Antibody variants against a Lacal_2735 family protein

The target was a Lacal_2735 family protein: MTNRQFFDRVVQLRRFQKEYFATRSRESLQQAKALEKEIDDEIARVQKILASREQQQPPNLFNQ

The starting antibody Fv, numbered sequentially along each chain, was: VH: EVQLVQSGAEVKKPGSSVKVSCKASGGSLRNYQYSWVRQAPGQGLEWMGVIVLAFDILNYAQKFQGRVTITADESTSTAYMELSSLRSEDTAVYYCARVPISLNAPDNIAYWGQGTLVTVSS VL: NFMLTQPHSVSESPGKTVTISCTRSSGSIGLQLVQWYQQRPGSAPTTVIYDDDERPSGVPDRFSGSIDSSSNSASLTISGLKTEDEADYYCQSADYDLRTGVFGGGTKLTVL

The predicted pose of the binder on its target:
């Protein structure tokens, strides 16, 4: 997802978390859990990309 | 192994106020919902109010609106409940309880304090 | 603004199953999540079910929660009853508009 999309997801997660704890609404719980999963999946995807880029860094005399 | 330790029993006169404390042994107050519940002798549980610092939530049961004040001091990890204009009917055990605000946390155990007996008598 | 009605008392024999009901007087039981608390005499309550049917760590799987939309009620079911299950049990829901919690009147469980 884009950086703007990620930010929008975090804003919506915060909104549903606040609503759940204010009202114990089932819908708010379901929405918050779904957003947590979506955000966690994106974090894991980005972390794999960053790890791959680090592994592919060309060797030099100091990191061999 | 979070423990909630409440302040000791109190004997109060009608018309006075009481402030009960609830100290957590671990975790930031911001990571939890804190609720206050009372139980008159031989009676059921009665919900009084809730504070959630992380979400700026502060709500009171209608019955106590205007007499109850719930606060928190993050520097001492202590939540407070103050009840004013005390009556004999306010004689009860007062409990604090906390629940984590993380929805997918592996440790989702709700914890209650030991209770604080407040006796209102002339 | 609503009430949660529980039976005042229930009793059953060790090894049997008991169900404690929690009926909501107005609004749908299914819209706000229900918690269940156990209180032994002289002790603080403990959570045995939260969010309708979730068990906290350390609560035996013989405790279960459910929702019945047709009777507008929540239920706590305890199977394989043990003498240590003898306690008072309270349901709790929320008032959406007032943003407050509401307890049921409580049920005394006797294990005979």
């Amino acid at each position: 997802m884009t950086n703007r999309q990620f930010f929008d997801r975090v804003v919506q997660l915060r909104r549903f978390q606040k609503e759940y704890f204010a009202t114990r609404s089932r819908e708010s719980l379901q929405q918050a859990k779904a957003l947590e999963k979506e955000i966690d999946d994106e974090i894991a995807r980005v972390q794999k990309i960053l790890a791959s880029r680090e592994q592919q860094q060309p060797p030099n005399l100091f990191n061999q | 192994e979070v423990q909630l330790v409440q302040s000791g029993a109190e004997v109060k006169k009608p018309g006075s106020s009481v402030k009960v404390s609830c100290k957590a042994s671990g975790g930031s107050l911001r990571n939890y919902q804190y609720s206050w519940v009372r139980q008159a002798p031989g009676q059921g549980l009665e919900w009084m109010g809730v504070i959630v610092l992380a979400f700026d939530i502060l709500n009171y049961a209608q019955k106590f609106q205007g007499r109850v004040t719930i606060t928190a001091d993050e520097s001492t990890s202590t939540a407070y409940m103050e009840l004013s204009s005390l009556r004999s009917e306010d004689t009860a055990v007062y409990y604090c309880a906390r629940v984590p605000i993380s929805l997918n946390a592996p440790d989702n155990i709700a914890y209650w304090g030991q209770g604080t007996l407040v006796t209102v008598s002339s | 603004n609503f009430m949660l009605t529980q039976p005042h008392s229930v009793s059953e024999s060790p090894g049997k199953t008991v169900t404690i009901s929690c009926t909501r007087s107005s609004g749908s039981i299914g819209l706000q999540l229900v918690q269940w608390y156990q209180q032994r005499p002289g002790s603080a309550p403990t959570t045995v079910i939260y969010d309708d049917d979730e068990r906290p760590s350390g609560v035996p799987d013989r405790f279960s929660g459910s929702i019945d939309s047709s009777s507008n009620s929540a239920s706590l079911t305890i199977s394989g009853l043990k003498t240590e299950d003898e306690a008072d049990y309270y349901c709790q829901s929320a008032d959406y508009d007032l943003r407050t919690g509401v307890f049921g009147g409580g049920t005394k469980l006797t294990v005979l």

Every structure and outcome here reflects a computed view of the interface, not a laboratory measurement.

The first candidate carried two heavy-chain replacements, Q to E at position 33 and S to R at position 102. The glutamine had rested on target F21 and hydrogen-bonded to target R24, while the serine had no steady partner. Predicted affinity was higher, and this became the current lead. The glutamate formed a salt bridge with target R24 and the arginine with target D40, although light-chain R99 lost its bridge to target E19. Charge pairing probably helped, but neither replacement could be credited alone.

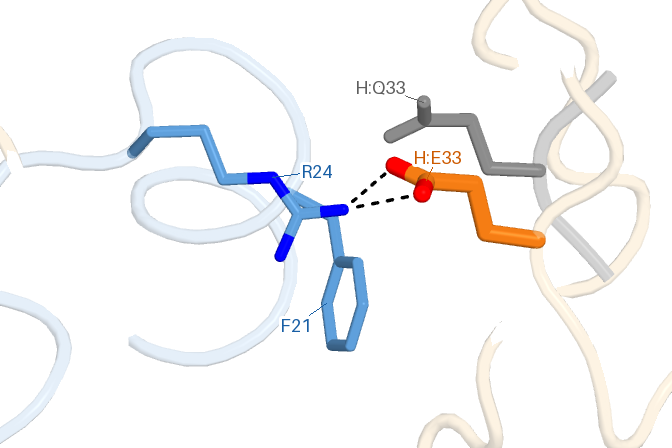
Heavy-chain Q to E at position 33 beside target F21 and R24, with the old side chain gray, the new one orange and target residues blue. Dashes in these pictures mark polar contacts in a single prediction; only those that persist from model to model count as bonds in the text.

Next, I to L at heavy-chain position 101 was paired with Q to L at light-chain position 32. The old residues had lain against target F21 and R24, respectively. Predicted affinity was about the same, and neither replacement was kept. The heavy-chain leucine preserved the contact with target F21, while the light-chain leucine shifted to target S25, apparently an even trade.

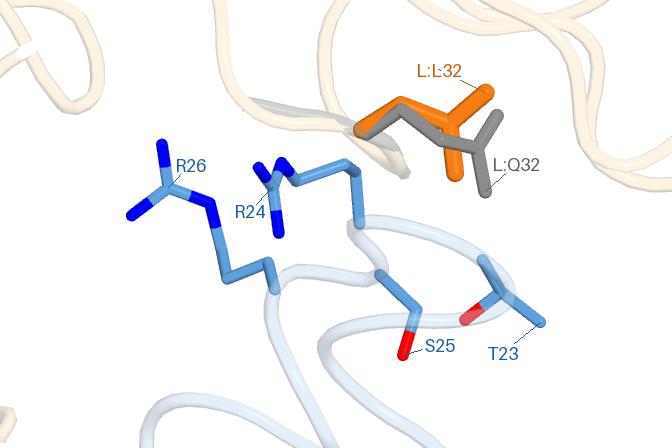
Light-chain Q to L at position 32, with target T23, R24, S25 and R26.

A related candidate combined I to L at heavy-chain position 101 with Q to E at light-chain position 32, again altering the neighbours of target F21 and R24. The modelled interface held level, and the lead stood. Both contacts survived, but the glutamate formed no salt bridge with the arginine, which may explain why its charge added little.

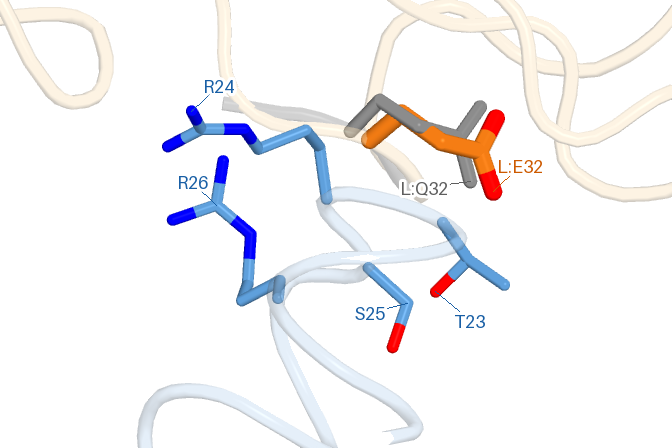
Light-chain Q to E at position 32, with target T23, R24, S25 and R26.

R to D at light-chain position 99 reversed the charge of a residue that touched target A22. Predicted affinity was far lower, and the arginine stayed. The aspartate still touched that alanine, while heavy-chain L103 lost contact with target A32 and light-chain Q32 with target R24. These small shifts did not explain so large a drop.

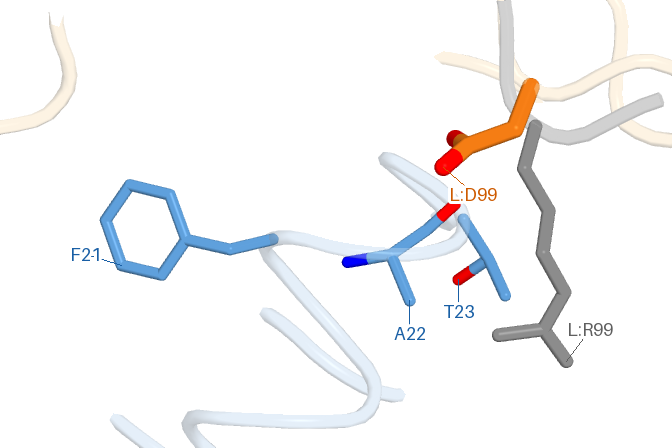
Light-chain R to D at position 99, with target F21, A22 and T23.

Another candidate joined R to N at heavy-chain position 102 with L to I at light-chain position 31. The arginine had paired with target D40, and the leucine had shared a backbone hydrogen bond with target R26. The modelled interface deteriorated, and both replacements were dropped. Isoleucine kept the backbone bond, but asparagine only grazed target E36. Losing the link to target D40 was the likelier cause, though it was not isolated.

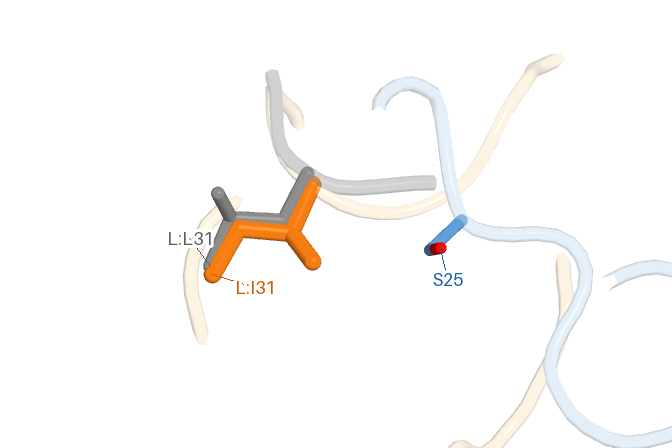
Light-chain L to I at position 31, with target S25.

F to T at heavy-chain position 55 replaced a ring that lay against target R14, Q17, K18 and F21. This candidate had much lower predicted affinity and was set aside. Threonine reached only target Q17 and K18. A small polar side chain probably could not cover the broad surface formed by the target's aromatic ring and the carbon stems of its long polar residues.

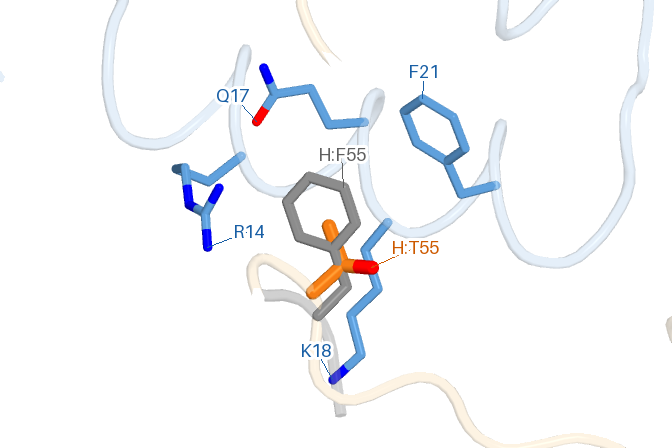
Heavy-chain F to T at position 55, with target R14, Q17, K18 and F21.

L to V at light-chain position 33 shortened a residue that touched target R26 and L29 and shared a backbone hydrogen bond with target R24. The modelled interface improved, making this the current lead. Valine kept the bond and settled against target Y20, R24 and R26, while the backbone of light-chain Q32 gained a hydrogen bond to target R26. The compact side chain may have let the loop sit more snugly.

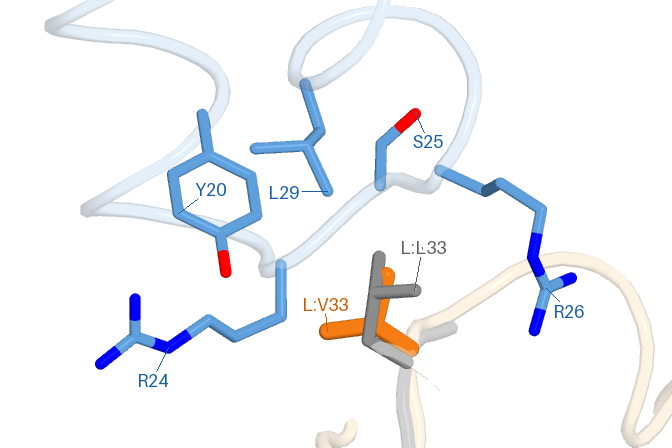
Light-chain L to V at position 33, with target Y20, R24, R26 and L29.

R to K at heavy-chain position 102 was then combined with V to Y at light-chain position 33. The arginine had bridged to target D40, and the valine had nestled among target Y20, R24 and R26. Predicted affinity was far lower, so the lead was unchanged. Lysine formed salt bridges with target E36 and D40, whereas tyrosine lay on target R26 and L29 and lost the backbone bond to target R24. The contacts suggested that the ring was too bulky for this site.

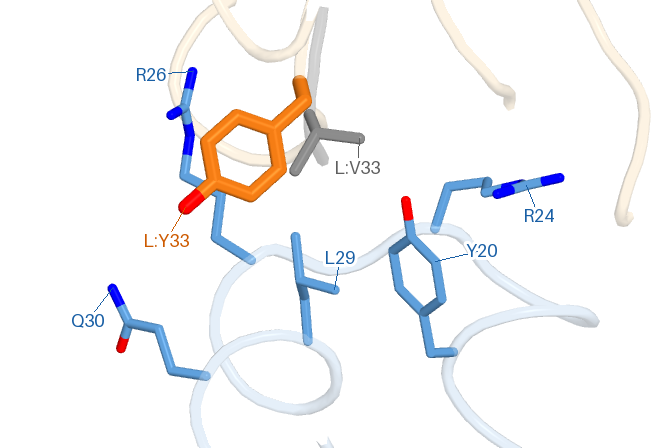
Light-chain V to Y at position 33, with target Y20, R24, R26 and L29.

N to W at heavy-chain position 104 replaced a residue that hydrogen-bonded to target E36 and to the backbone of target K33. Predicted affinity hardly moved, and the asparagine stayed. Tryptophan spread over target K33, E36 and K37, and its backbone still bonded to the glutamate. Broader packing may have offset the lost side-chain hydrogen bonds.

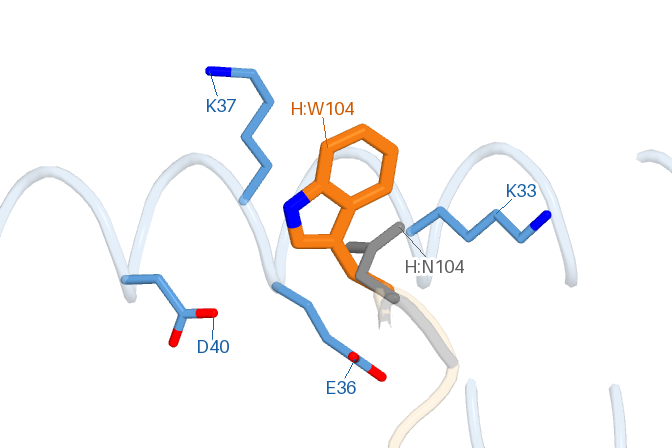
Heavy-chain N to W at position 104, with target K33, E36, K37 and D40.

Two adjacent heavy-chain replacements followed, P to N at position 100 and I to L at position 101. The proline had only brushed target F21, while the isoleucine had pressed against it. Predicted affinity was higher, and both passed into the current lead. Those contacts persisted, and the leucine's backbone gained a hydrogen bond to target Q17. Since leucine had brought no gain in its earlier pairings, removing the rigid proline may have let the loop adjust, although that replacement was never tested alone.

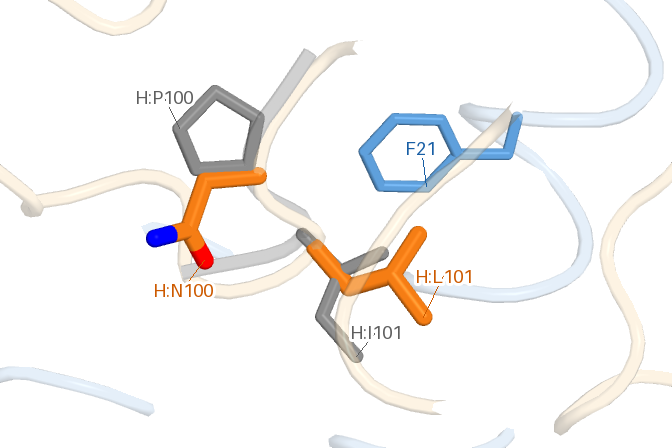
Heavy-chain P to N at position 100 and I to L at position 101, with target F21.

The next candidate carried F to E at position 55 and N to D at position 104, both in the heavy chain. The phenylalanine had covered target R14, Q17, K18 and F21, and the asparagine had bonded to target K33 and E36. The modelled interface deteriorated sharply, and neither was kept. The glutamate bridged to target R14 but left target Q17 and K18, while the aspartate sat near the like charge of target E36. Lost packing and repulsion could both have contributed.

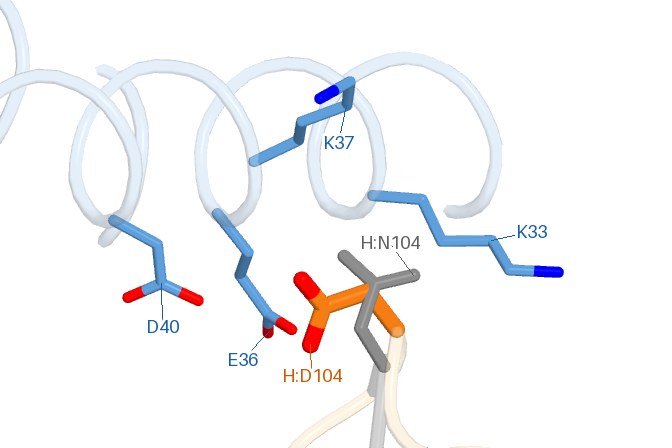
Heavy-chain N to D at position 104, with target K33, E36, K37 and D40.

R to K at heavy-chain position 102, the partner of target D40, was then tried alone. Predicted affinity was essentially unchanged, and the arginine remained. Lysine made the same salt bridge, so either basic residue appeared to serve. This also pointed to the light-chain tyrosine as the cause of the drop in their earlier pairing.

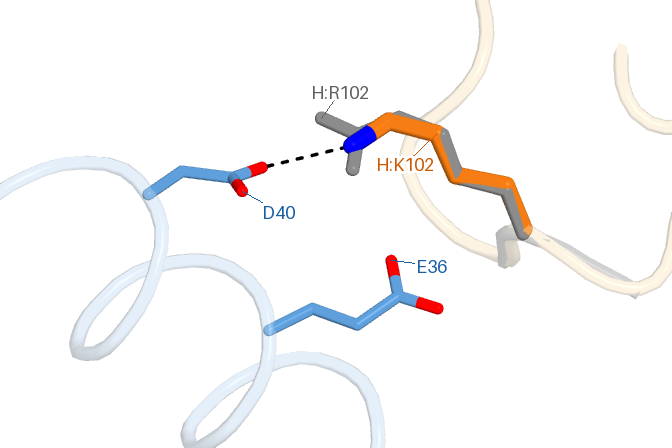
Heavy-chain R to K at position 102, with target E36 and D40.

D to W at light-chain position 52 replaced a residue that formed a salt bridge with target R26. The modelled interface neither improved nor deteriorated appreciably, and the lead stood. Tryptophan lay against the same arginine. Aromatic rings often pair well with arginine, which may have compensated for the missing charge.

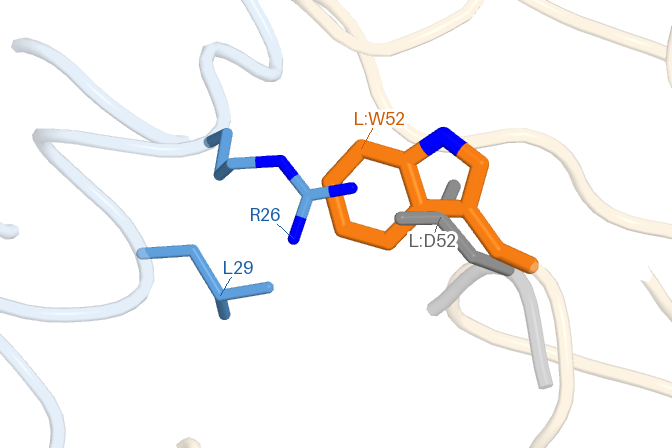
Light-chain D to W at position 52, with target R26 and L29.

R to Y at heavy-chain position 102 came with L to I at light-chain position 31, changing the partners of target D40 and of the target R26 backbone. Predicted affinity stayed about level, and neither was adopted. Tyrosine rested on target E36 and D40 and hydrogen-bonded to the latter, and isoleucine kept its backbone bond, though heavy-chain L101 lost its bond to target Q17. Set beside the earlier asparagine candidate, this suggested that reaching target D40 mattered more than carrying a positive charge.

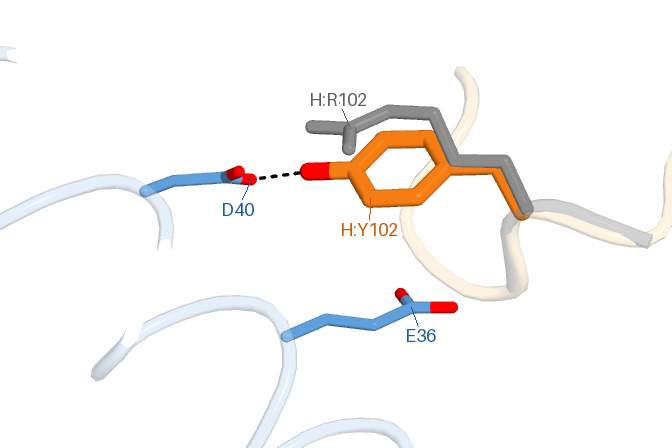
Heavy-chain R to Y at position 102, with target E36 and D40.

In the light chain, I to D at position 29 was combined with Y to W at position 96. The isoleucine had scarcely reached target R26, while the tyrosine had touched target T23 and hydrogen-bonded to target E19. Predicted affinity was similar, leaving the lead in place. Aspartate found no steady partner, and tryptophan kept only target T23. Backbone bonds to target R26 were rearranged, and light-chain D51 gained a salt bridge with target K33, perhaps balancing the losses.

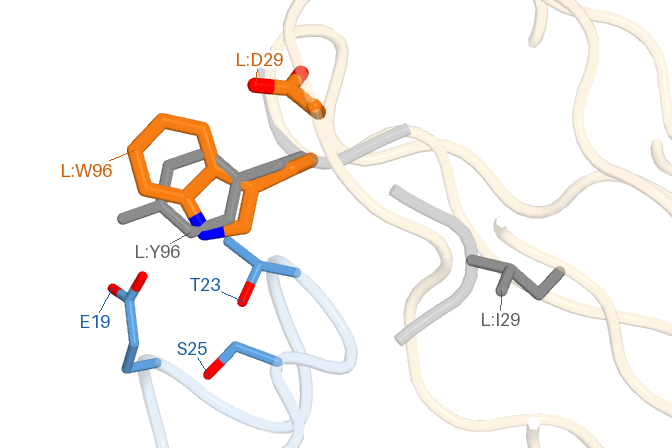
Light-chain I to D at position 29 and Y to W at position 96, with target E19, T23 and S25.

N to R at heavy-chain position 104 again altered the hydrogen-bonding partner of target K33 and E36. The modelled interface fared about as well as before, and the replacement was not kept. Arginine stretched along target K33, E36 and K37 and bridged to target D40. That aspartate was already paired with heavy-chain R102, which may have limited the value of another charge.

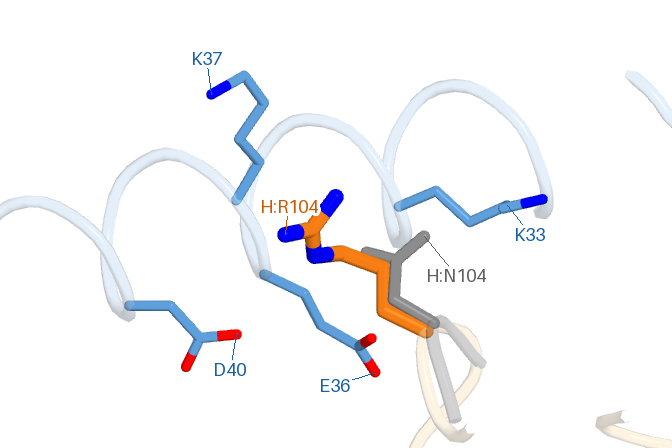
Heavy-chain N to R at position 104, with target K33, E36, K37 and D40.

Another heavy-chain pair was F to S at position 55 and L to T at position 101. The phenylalanine had spanned target R14, Q17, K18 and F21, and the leucine had touched target F21 and bonded through its backbone to target Q17. Predicted affinity was lower, and both were discarded. Serine reached only target K18, while threonine kept the packing but lost the bond. The result fitted the other losses of the ring, though threonine may have played a part.

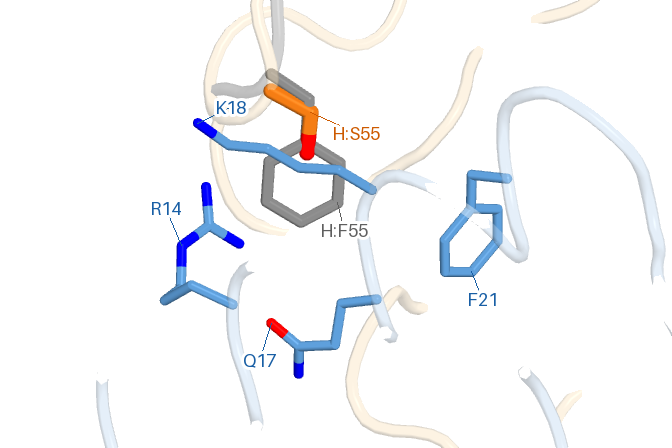
Heavy-chain F to S at position 55, with target R14, Q17, K18 and F21.

L to E at heavy-chain position 103 replaced a residue that sat among target Y20, F21, L29 and K33, with its backbone bonded to target E36. The modelled interface deteriorated greatly, and the leucine stayed. Glutamate made no steady contact, and heavy-chain R102 lost its bridge to target D40. A carboxylate is costly to bury in a largely nonpolar pocket, and it probably drew this part of the loop away.

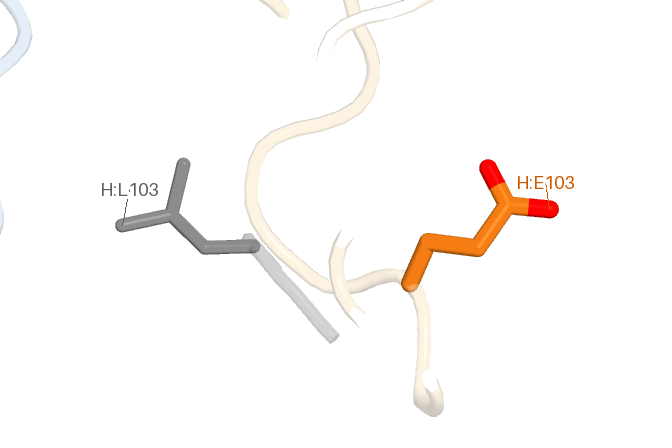
Heavy-chain L to E at position 103, with the old binder laid onto the new pose and no target residue near enough to be drawn.

The best design overall carried heavy-chain E33, N100, L101 and R102 and light-chain V33. Its predicted affinity was far higher than that of the start, and its interface was modelled with moderate confidence. Its sequence was: VH: EVQLVQSGAEVKKPGSSVKVSCKASGGSLRNYEYSWVRQAPGQGLEWMGVIVLAFDILNYAQKFQGRVTITADESTSTAYMELSSLRSEDTAVYYCARVNLRLNAPDNIAYWGQGTLVTVSS VL: NFMLTQPHSVSESPGKTVTISCTRSSGSIGLQVVQWYQQRPGSAPTTVIYDDDERPSGVPDRFSGSIDSSSNSASLTISGLKTEDEADYYCQSADYDLRTGVFGGGTKLTVL

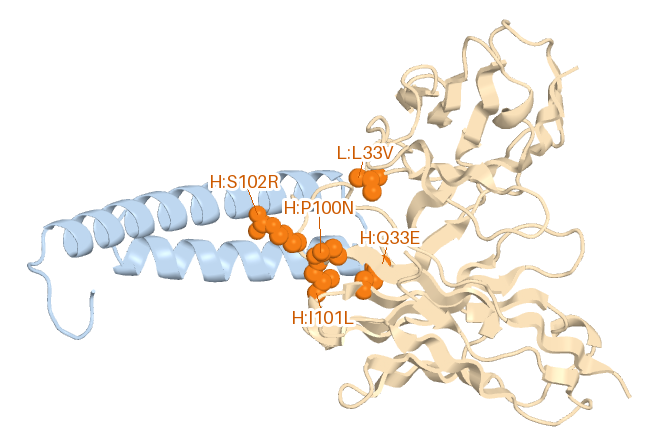
The whole final complex, with the target pale blue, the binder pale orange and the side chains that differ from the start as orange spheres.

Taken together, the predictions favored a nonpolar core around target F21. Phenylalanine at heavy-chain position 55 covered that residue along with target R14, Q17 and K18, and leucine at heavy-chain position 103 met it beside target Y20 and L29. At light-chain position 33 they preferred a compact valine, with its backbone bonded to target R24. Around this core they favored glutamate at heavy-chain position 33, facing target R24, together with a side chain at heavy-chain position 102 long enough to bond to target D40, whether arginine, lysine or tyrosine. Asparagine and leucine at heavy-chain positions 100 and 101 were favored as a pair.

Heavy-chain position 104 tolerated tryptophan or arginine, and light-chain positions 29, 31, 32, 52 and 96 accepted replacements without clear gain. The predictions weighed against small or acidic residues at heavy-chain position 55, a negative charge at heavy-chain position 103, a bulky ring at light-chain position 33 and, for reasons the contacts left unclear, charge reversal at light-chain position 99.